User: The target is the heme-degrading monooxygenase IsdG: MSVVKINAISVPEGAGPELEKRFAARKHAVDQEPGFEGFQLLRPTAGEDRYFVVTTWASEEDFQRWRDGRMPAAHAAEQGGRPAPVATGADLLEFEVVDLG
The starting design is a 93-residue minibinder: SMSPEDRYYARELKRLNAMVQNLRILIIFSDENNLAELKGIYRQFKAIKKRLEEIIAAGVPPELLKEAKRIKKIAELLMEYLEKVIAKAKARQ

Structure prediction before any mutation:
Amino acid sequence: MSVVKINAISVPEGAGPELEKRFAARKHAVDQEPGFEGFQLLRPTAGEDRYFVVTTWASEEDFQRWRDGRMPAAHAAEQGGRPAPVATGADLLEFEVVDLG
Amino acid sequence: SMSPEDRYYARELKRLNAMVQNLRILIIFSDENNLAELKGIYRQFKAIKKRLEEIIAAGVPPELLKEAKRIKKIAELLMEYLEKVIAKAKARQ
Repeated sequence: MSVVKINAISVPEGAGPELEKRFAARKHAVDQEPGFEGFQLLRPTAGEDRYFVVTTWASEEDFQRWRDGRMPAAHAAEQGGRPAPVATGADLLEFEVVDLG
Repeated sequence: SMSPEDRYYARELKRLNAMVQNLRILIIFSDENNLAELKGIYRQFKAIKKRLEEIIAAGVPPELLKEAKRIKKIAELLMEYLEKVIAKAKARQ
């Protein structure tokens, strides 16, 4: 059963574009992990003020293996971005994907 | 069934786990040369580790103890990684 994990990240006012550039530069950083199915970055527009980092995994076991493992080597990305403030906030939202047939 | 105190610690552990996972995401997408950001993330892990040590010392039930130790281990592994990245960034300064 595929699962979805959402990291809700509080981003300081004005820091969104830099965050988006960093994510774009490293969007494939998790692609090689067993069971990883995809990544989305959601910009808030209404009803929520935080950015959502959405990851999809083939199973809860695949997610927990990545969660509990050592940090994988990140692919080198363009280093031209300026420093961004450290994001705050600490929500992890967890879902199973319902098979609707 | 969980006592009110056990429910409190269970909620605290969920919060700490979420903090560790959010910081892991921030590390993956961080600028390796931004010492201020990297050190800020490292300080947050230190605070999380200290809180987990307090929870472990409080004598929580076996299931919560196992979870606290799991979260602490992950925080320690990520701190070890950050120490290497920070050292490399300082060498490039």
Where does it sit?

Reply: Binder helix 1 lies across target N7, F23, V53 and W66, while helix 3 meets target R67, D68 and M71. All structures and binding changes here are computed, not measured. Each mutant is compared with the template, the best design so far, and edits always name binder residues.

User: Is R24M with I28F bad news for binding?

Reply: Yes, predicted binding falls, so the template stays. Binder R24 hydrogen-bonds to the backbone of target W66 and G69 and, like binder I28, rests against target W66 and M71. Methionine cannot donate those bonds, a plausible cost, but the mutant has no reliable placement.

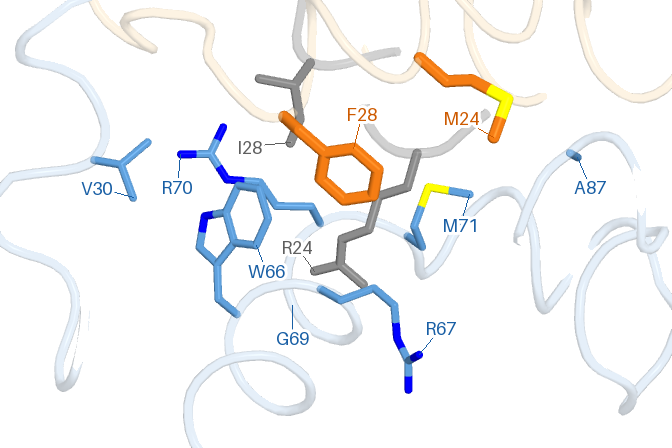
I28F and R24M near target W66 and M71, with old side chains gray, new ones orange and target residues blue. Throughout, dashed lines are the polar contacts of just the one model drawn; a bond that most other predictions lack is treated as absent in the text.

User: Does R24M with N34S undermine the template?

Reply: Yes, modelled binding weakens, again without a dependable pose. Binder N34 only grazes the target, so suspicion falls on the shared R24M edit, though it is not isolated.

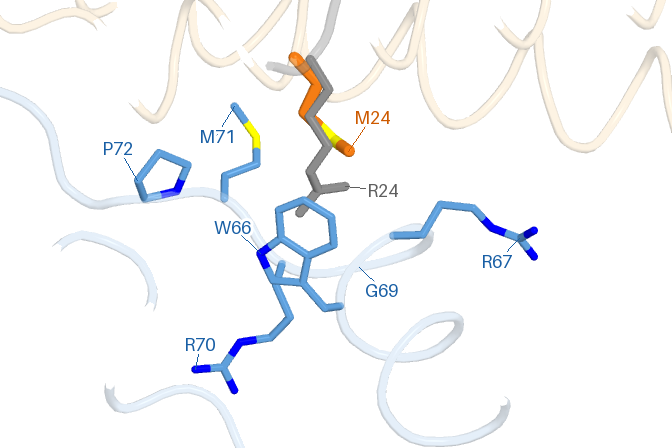
R24M beside target W66, G69 and M71.

User: Does E32K with K84E gain or lose affinity?

Reply: It gains a great deal of predicted affinity and becomes the template. The contacts do not explain why. Neither old residue steadily touches the target, nor does the new binder E84, and binder K32 sits near target R26, a like charge.

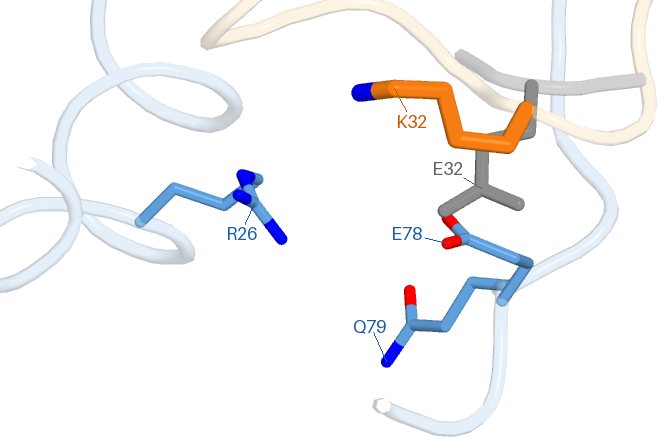
E32K near target R26, E78 and Q79.

User: Do N22S, F29I and L77D improve affinity?

Reply: Yes, computed affinity improves, and all three enter the template. Binder D77 adds a salt bridge to target R70, which leucine merely touched. Binder I29 keeps target F23 and R26 while trading F39 for R22. Binder S22 still bonds to target N7 but loses the G89 backbone. The salt bridge may help, but no edit can take sole credit.

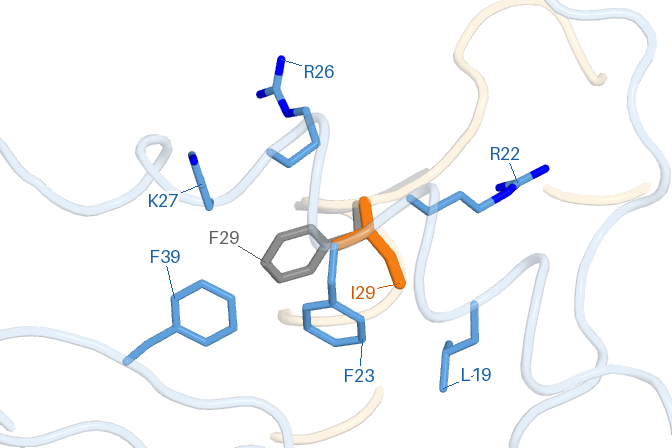
F29I among target R22, F23, R26 and F39.

User: Could R24T with R92K give a tighter hold?

Reply: No, the predicted hold is far looser, and the placement is uncertain. Binder R92 hardly reaches the target, whereas R24 bonds to the backbone of target R67 and G69. Threonine is probably too short to replace it.

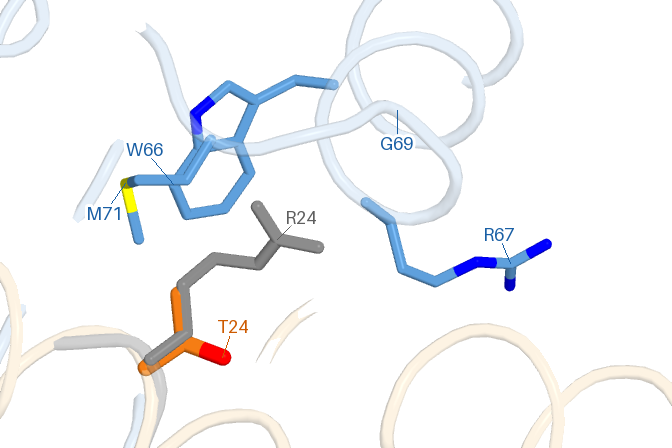
R24T, laid onto the earlier design's pose, near target W66, R67 and G69.

User: Rate M19V with R70F: helps, hurts, or neutral?

Reply: It hurts badly in the prediction. Binder F70 still lies against target R67 and D68 but cannot keep arginine's salt bridge to D68. Binder V19 loses a faint touch on target G89 and A90. The missing charge seems the likelier cost.

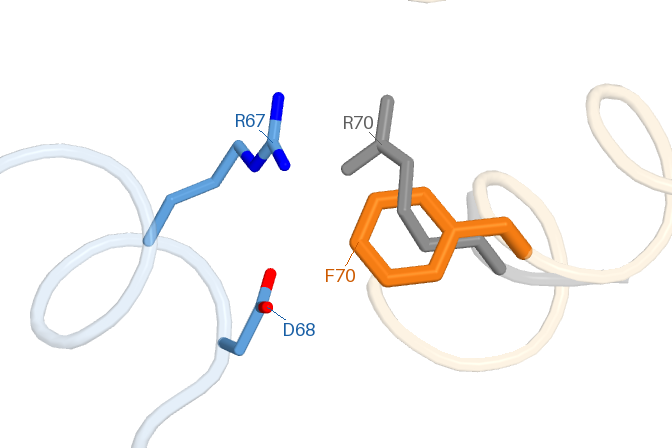
R70F beside target R67 and D68.

User: Are I28M, I29F and K32E bad news together?

Reply: Yes, very bad news for predicted binding. Binder M28 adds target W66 and binder F29 regains target F39, so touching more residues is not enough. Binder N33 loses its bond to the target E78 backbone. Two edits reverse earlier ones, which hints that binder I29, K32 or both matter.

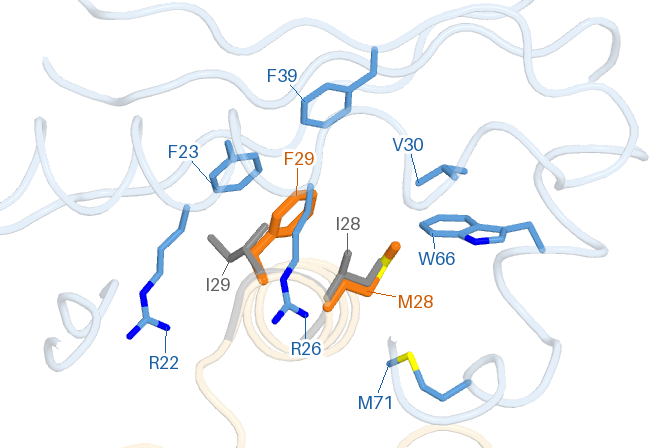
I29F and I28M among target F23, R26, F39 and W66.

User: Does I27V with D77P undermine the template?

Reply: Yes, severely, as modelled. Binder V27 keeps its contact with target M71, but P77 gives up the salt bridge to target R70. Proline may also distort helix 3, which would fit the loss of the bridge from binder R70 to target D68.

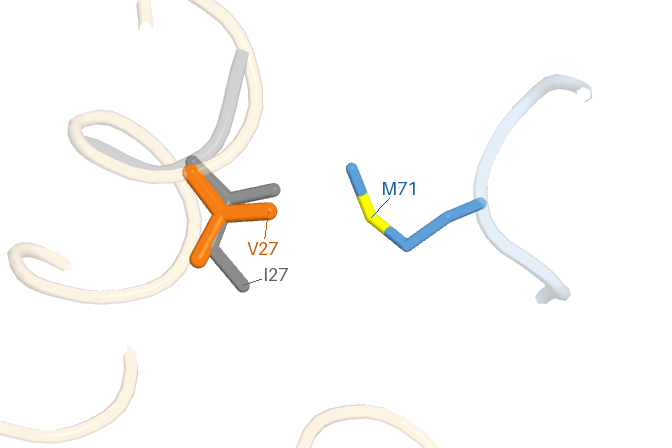
I27V beside target M71.

User: Does I29L with R70E gain or lose affinity?

Reply: It loses much predicted affinity. Binder L29 keeps target R22 and F23 but leaves R26. Binder E70 makes no lasting contact, perhaps because an acid now faces target D68, arginine's former partner.

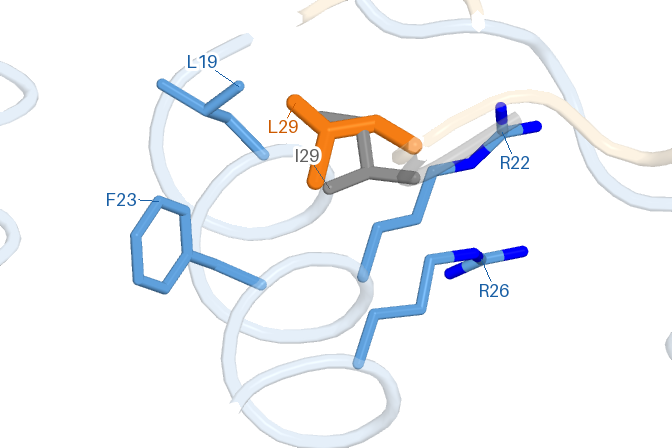
I29L near target R22, F23 and R26.

User: Does D31N with N33E improve affinity?

Reply: No, computed affinity is about steady, and the template stays. The bonds from binder D31 and N33 to the backbone of target G81 and E78 disappear, suggesting that these loop contacts are dispensable.

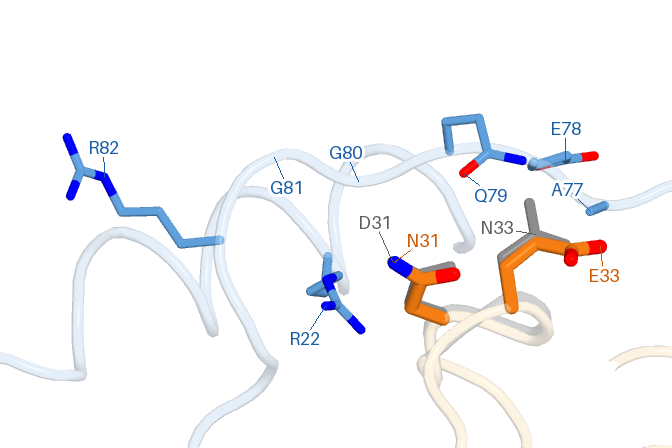
D31N and N33E along target E78, Q79, G80 and G81.

User: Could S22N, R24K and Y81F tighten the hold?

Reply: No, the modelled hold stays similar, so none is kept. Binder K24 bonds to the backbone of target W66 instead of R67 and G69, so another long, positive donor may serve here. Binder F81 retains tyrosine's contacts with target M71 and A74, while binder N22 touches target A90 without serine's bond to N7.

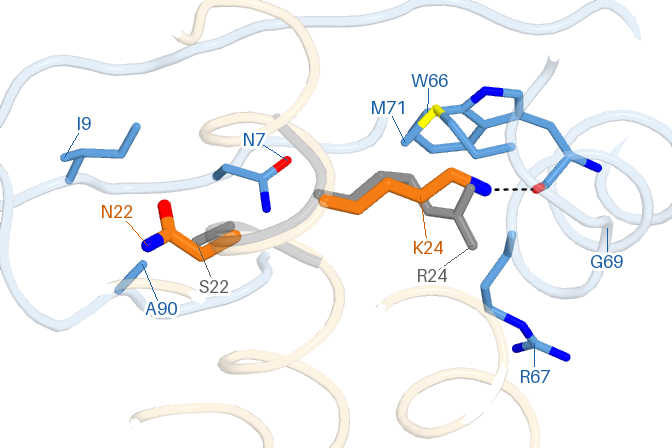
R24K and S22N near target N7, W66, M71 and A90.

User: How do Q21W, I25L and R70Y rate?

Reply: They hurt predicted binding greatly. Binder W21 stays against target R67, but binder L25 loses target F23. Binder Y70 hydrogen-bonds to target R67 and D68 without forming a salt bridge, and binder D77 loses its bridge to target R70. Poorer fit and lost charge pairs could both contribute.

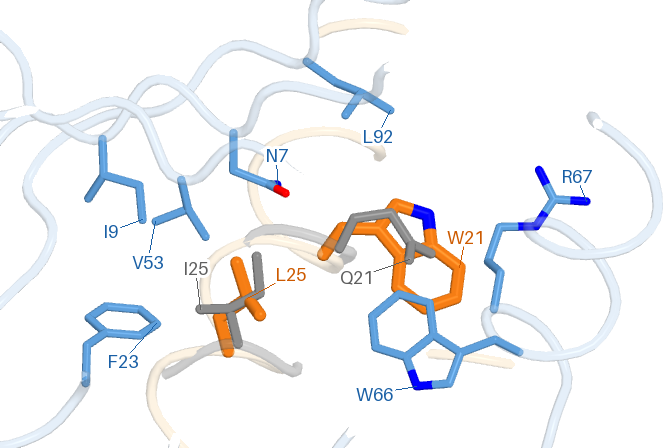
Q21W and I25L among target N7, F23, V53 and R67.

User: Is R24L with L78S bad news?

Reply: Yes, predicted binding is far weaker, with no trustworthy pose. Leucine cannot make binder R24's side-chain hydrogen bonds, and small, polar serine is probably a poor substitute for binder L78 against target M71.

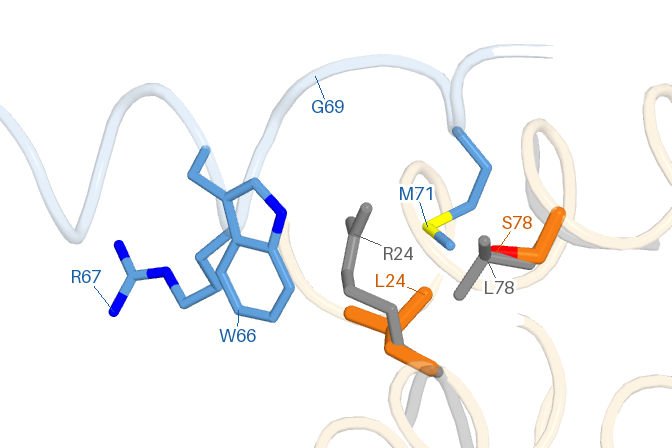
R24L and L78S near target W66, G69 and M71.

User: Does N34M with Y81L undermine the template?

Reply: Yes, modelled binding drops sharply. Binder M34 settles against target R82 and P83, where asparagine made little contact, but binder L81 keeps only target M71 and loses A74. Since the mutant carrying phenylalanine held level, an aromatic ring may matter at binder position 81.

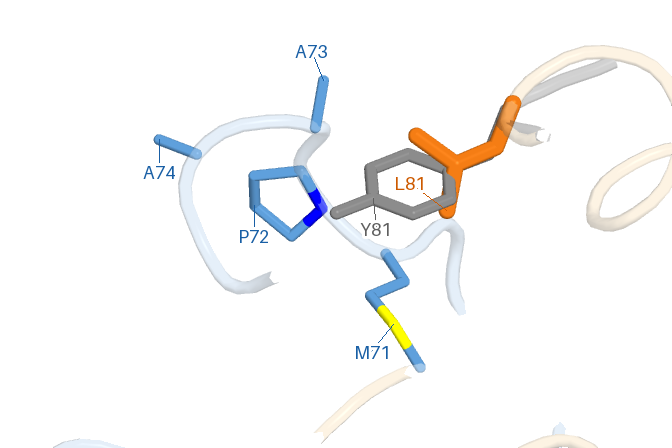
Y81L beside target M71 and A74.

User: Does N17E with E80Y gain or lose affinity?

Reply: It loses predicted affinity. Binder E17 gains a salt bridge to target R67, while binder Y80 forfeits one to target R70. Binder R70 also stops packing against target R67 and D68, so the new bridge apparently fails to cover the losses.

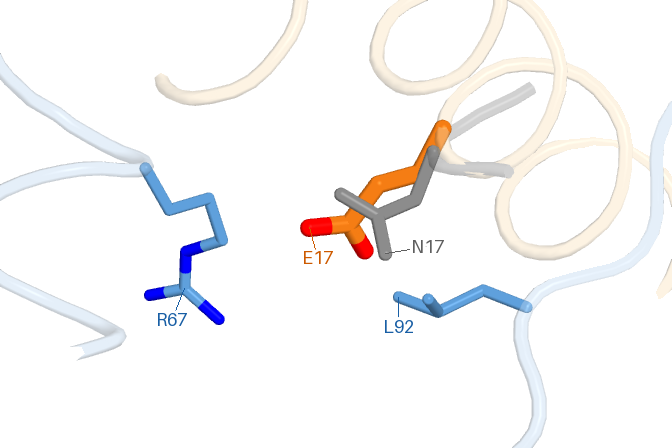
N17E near target R67 and L92.

User: Does S22N with R24Y improve affinity?

Reply: No, computed affinity drops steeply, and the mutant cannot be placed reliably. Binder N22 is compatible with the starting pose, so the likelier problem is a bulky ring replacing binder R24 and its bonds to the target backbone.

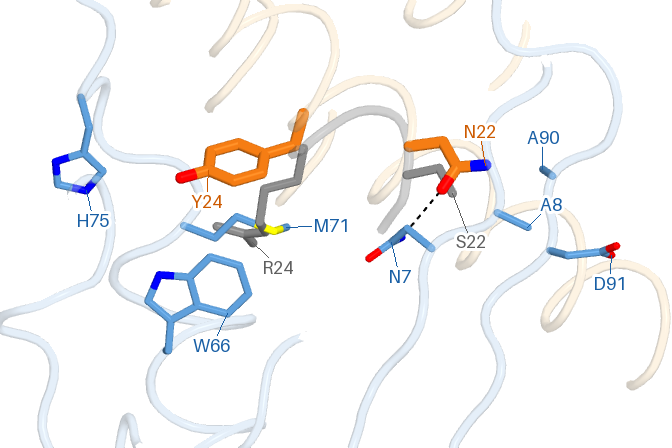
R24Y and S22N near target N7, W66 and M71.

User: Could M19W with E80N give a tighter hold?

Reply: No, a much looser hold is predicted. Binder W19 only brushes target G89 despite its size, and neutral N80 loses the salt bridge to target R70. The bond from binder S22 to target N7 also goes, so several losses may add up.

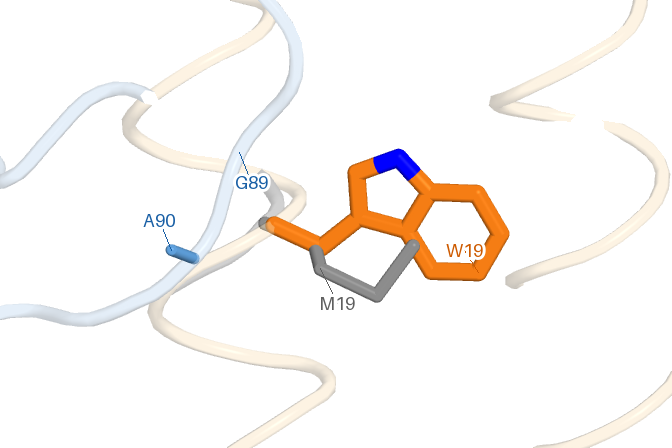
M19W beside target G89 and A90.

User: Rate S22N with I74A: helps, hurts, or neutral?

Reply: It helps predicted binding, and this mutant becomes the template. Binder N22 keeps the bond to target N7 and adds one to the G89 backbone. Binder A74 gives up isoleucine's contacts with target R67 and D68. The added bond may contribute, but an earlier mutant improved while losing it, so its value is uncertain.

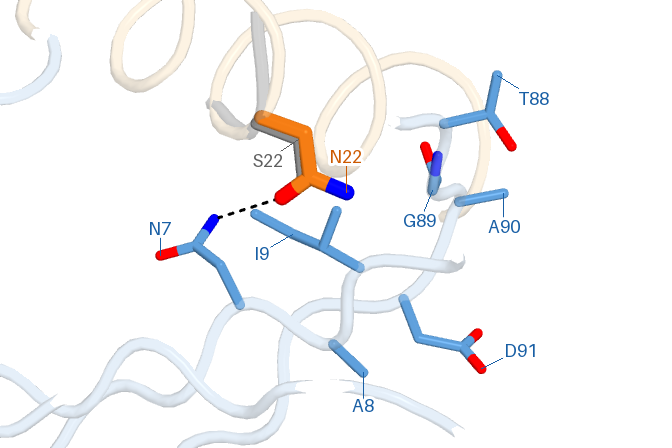
S22N among target N7, A8 and G89.

User: Are I27Y, I28M and R70A bad news?

Reply: Yes, predicted binding is far worse, and no convincing pose emerges. Alanine cannot form binder R70's bridge to target D68, and the other edits alter side chains next to target M71. Their effects cannot be separated.

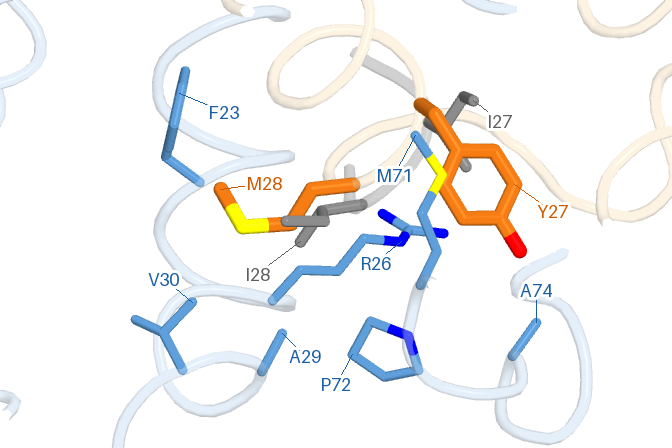
I28M and I27Y near target R26, V30 and M71.

User: Which design is best overall?

Reply: The template from the S22N and I74A mutant, predicted to bind far better than the start: SMSPEDRYYARELKRLNAMVQNLRILIIISDKNNLAELKGIYRQFKAIKKRLEEIIAAGVPPELLKEAKRIKKAAEDLMEYLEEVIAKAKARQ
It carries F29I, E32K, I74A, L77D and K84E, with binder position 22 back at asparagine. Its interface is modelled with confidence.

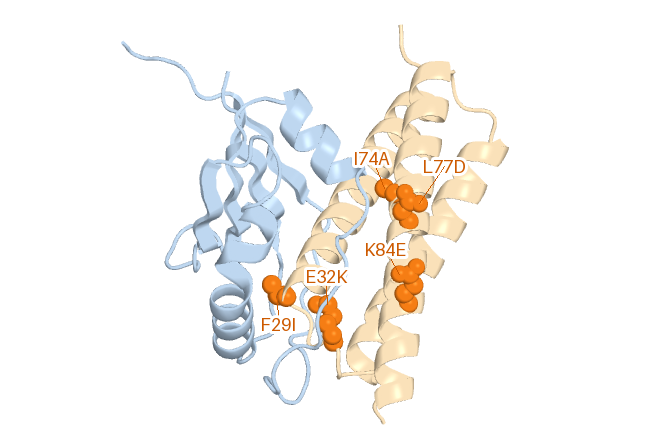
The whole final complex, with the target pale blue, the binder pale orange and side chains that differ from the start as orange spheres.

User: What does this target want from a binder?

Reply: The edits come in groups, so the lessons for single positions are inferences. On binder helix 1, the predictions favor a long, positive donor at 24, arginine or perhaps lysine, reaching the target backbone around W66 to G69. They favor isoleucines at binder 25 and 29 against target F23, and asparagine or serine at binder 22 to meet target N7.

On helix 3, they favor complementary charges: binder R70 opposite target D68, and binder D77 and E80 opposite target R70. Target M71 suits a hydrophobic cover from binder I28, L78 and an aromatic ring at 81. Binder K32, A74 and E84 accompany gains that their contacts do not explain.

The predictions argue against uncharged residues at binder 24, removing the charges at binder 70, 77 or 80, putting proline in helix 3, and adding bulk merely to touch more of the target.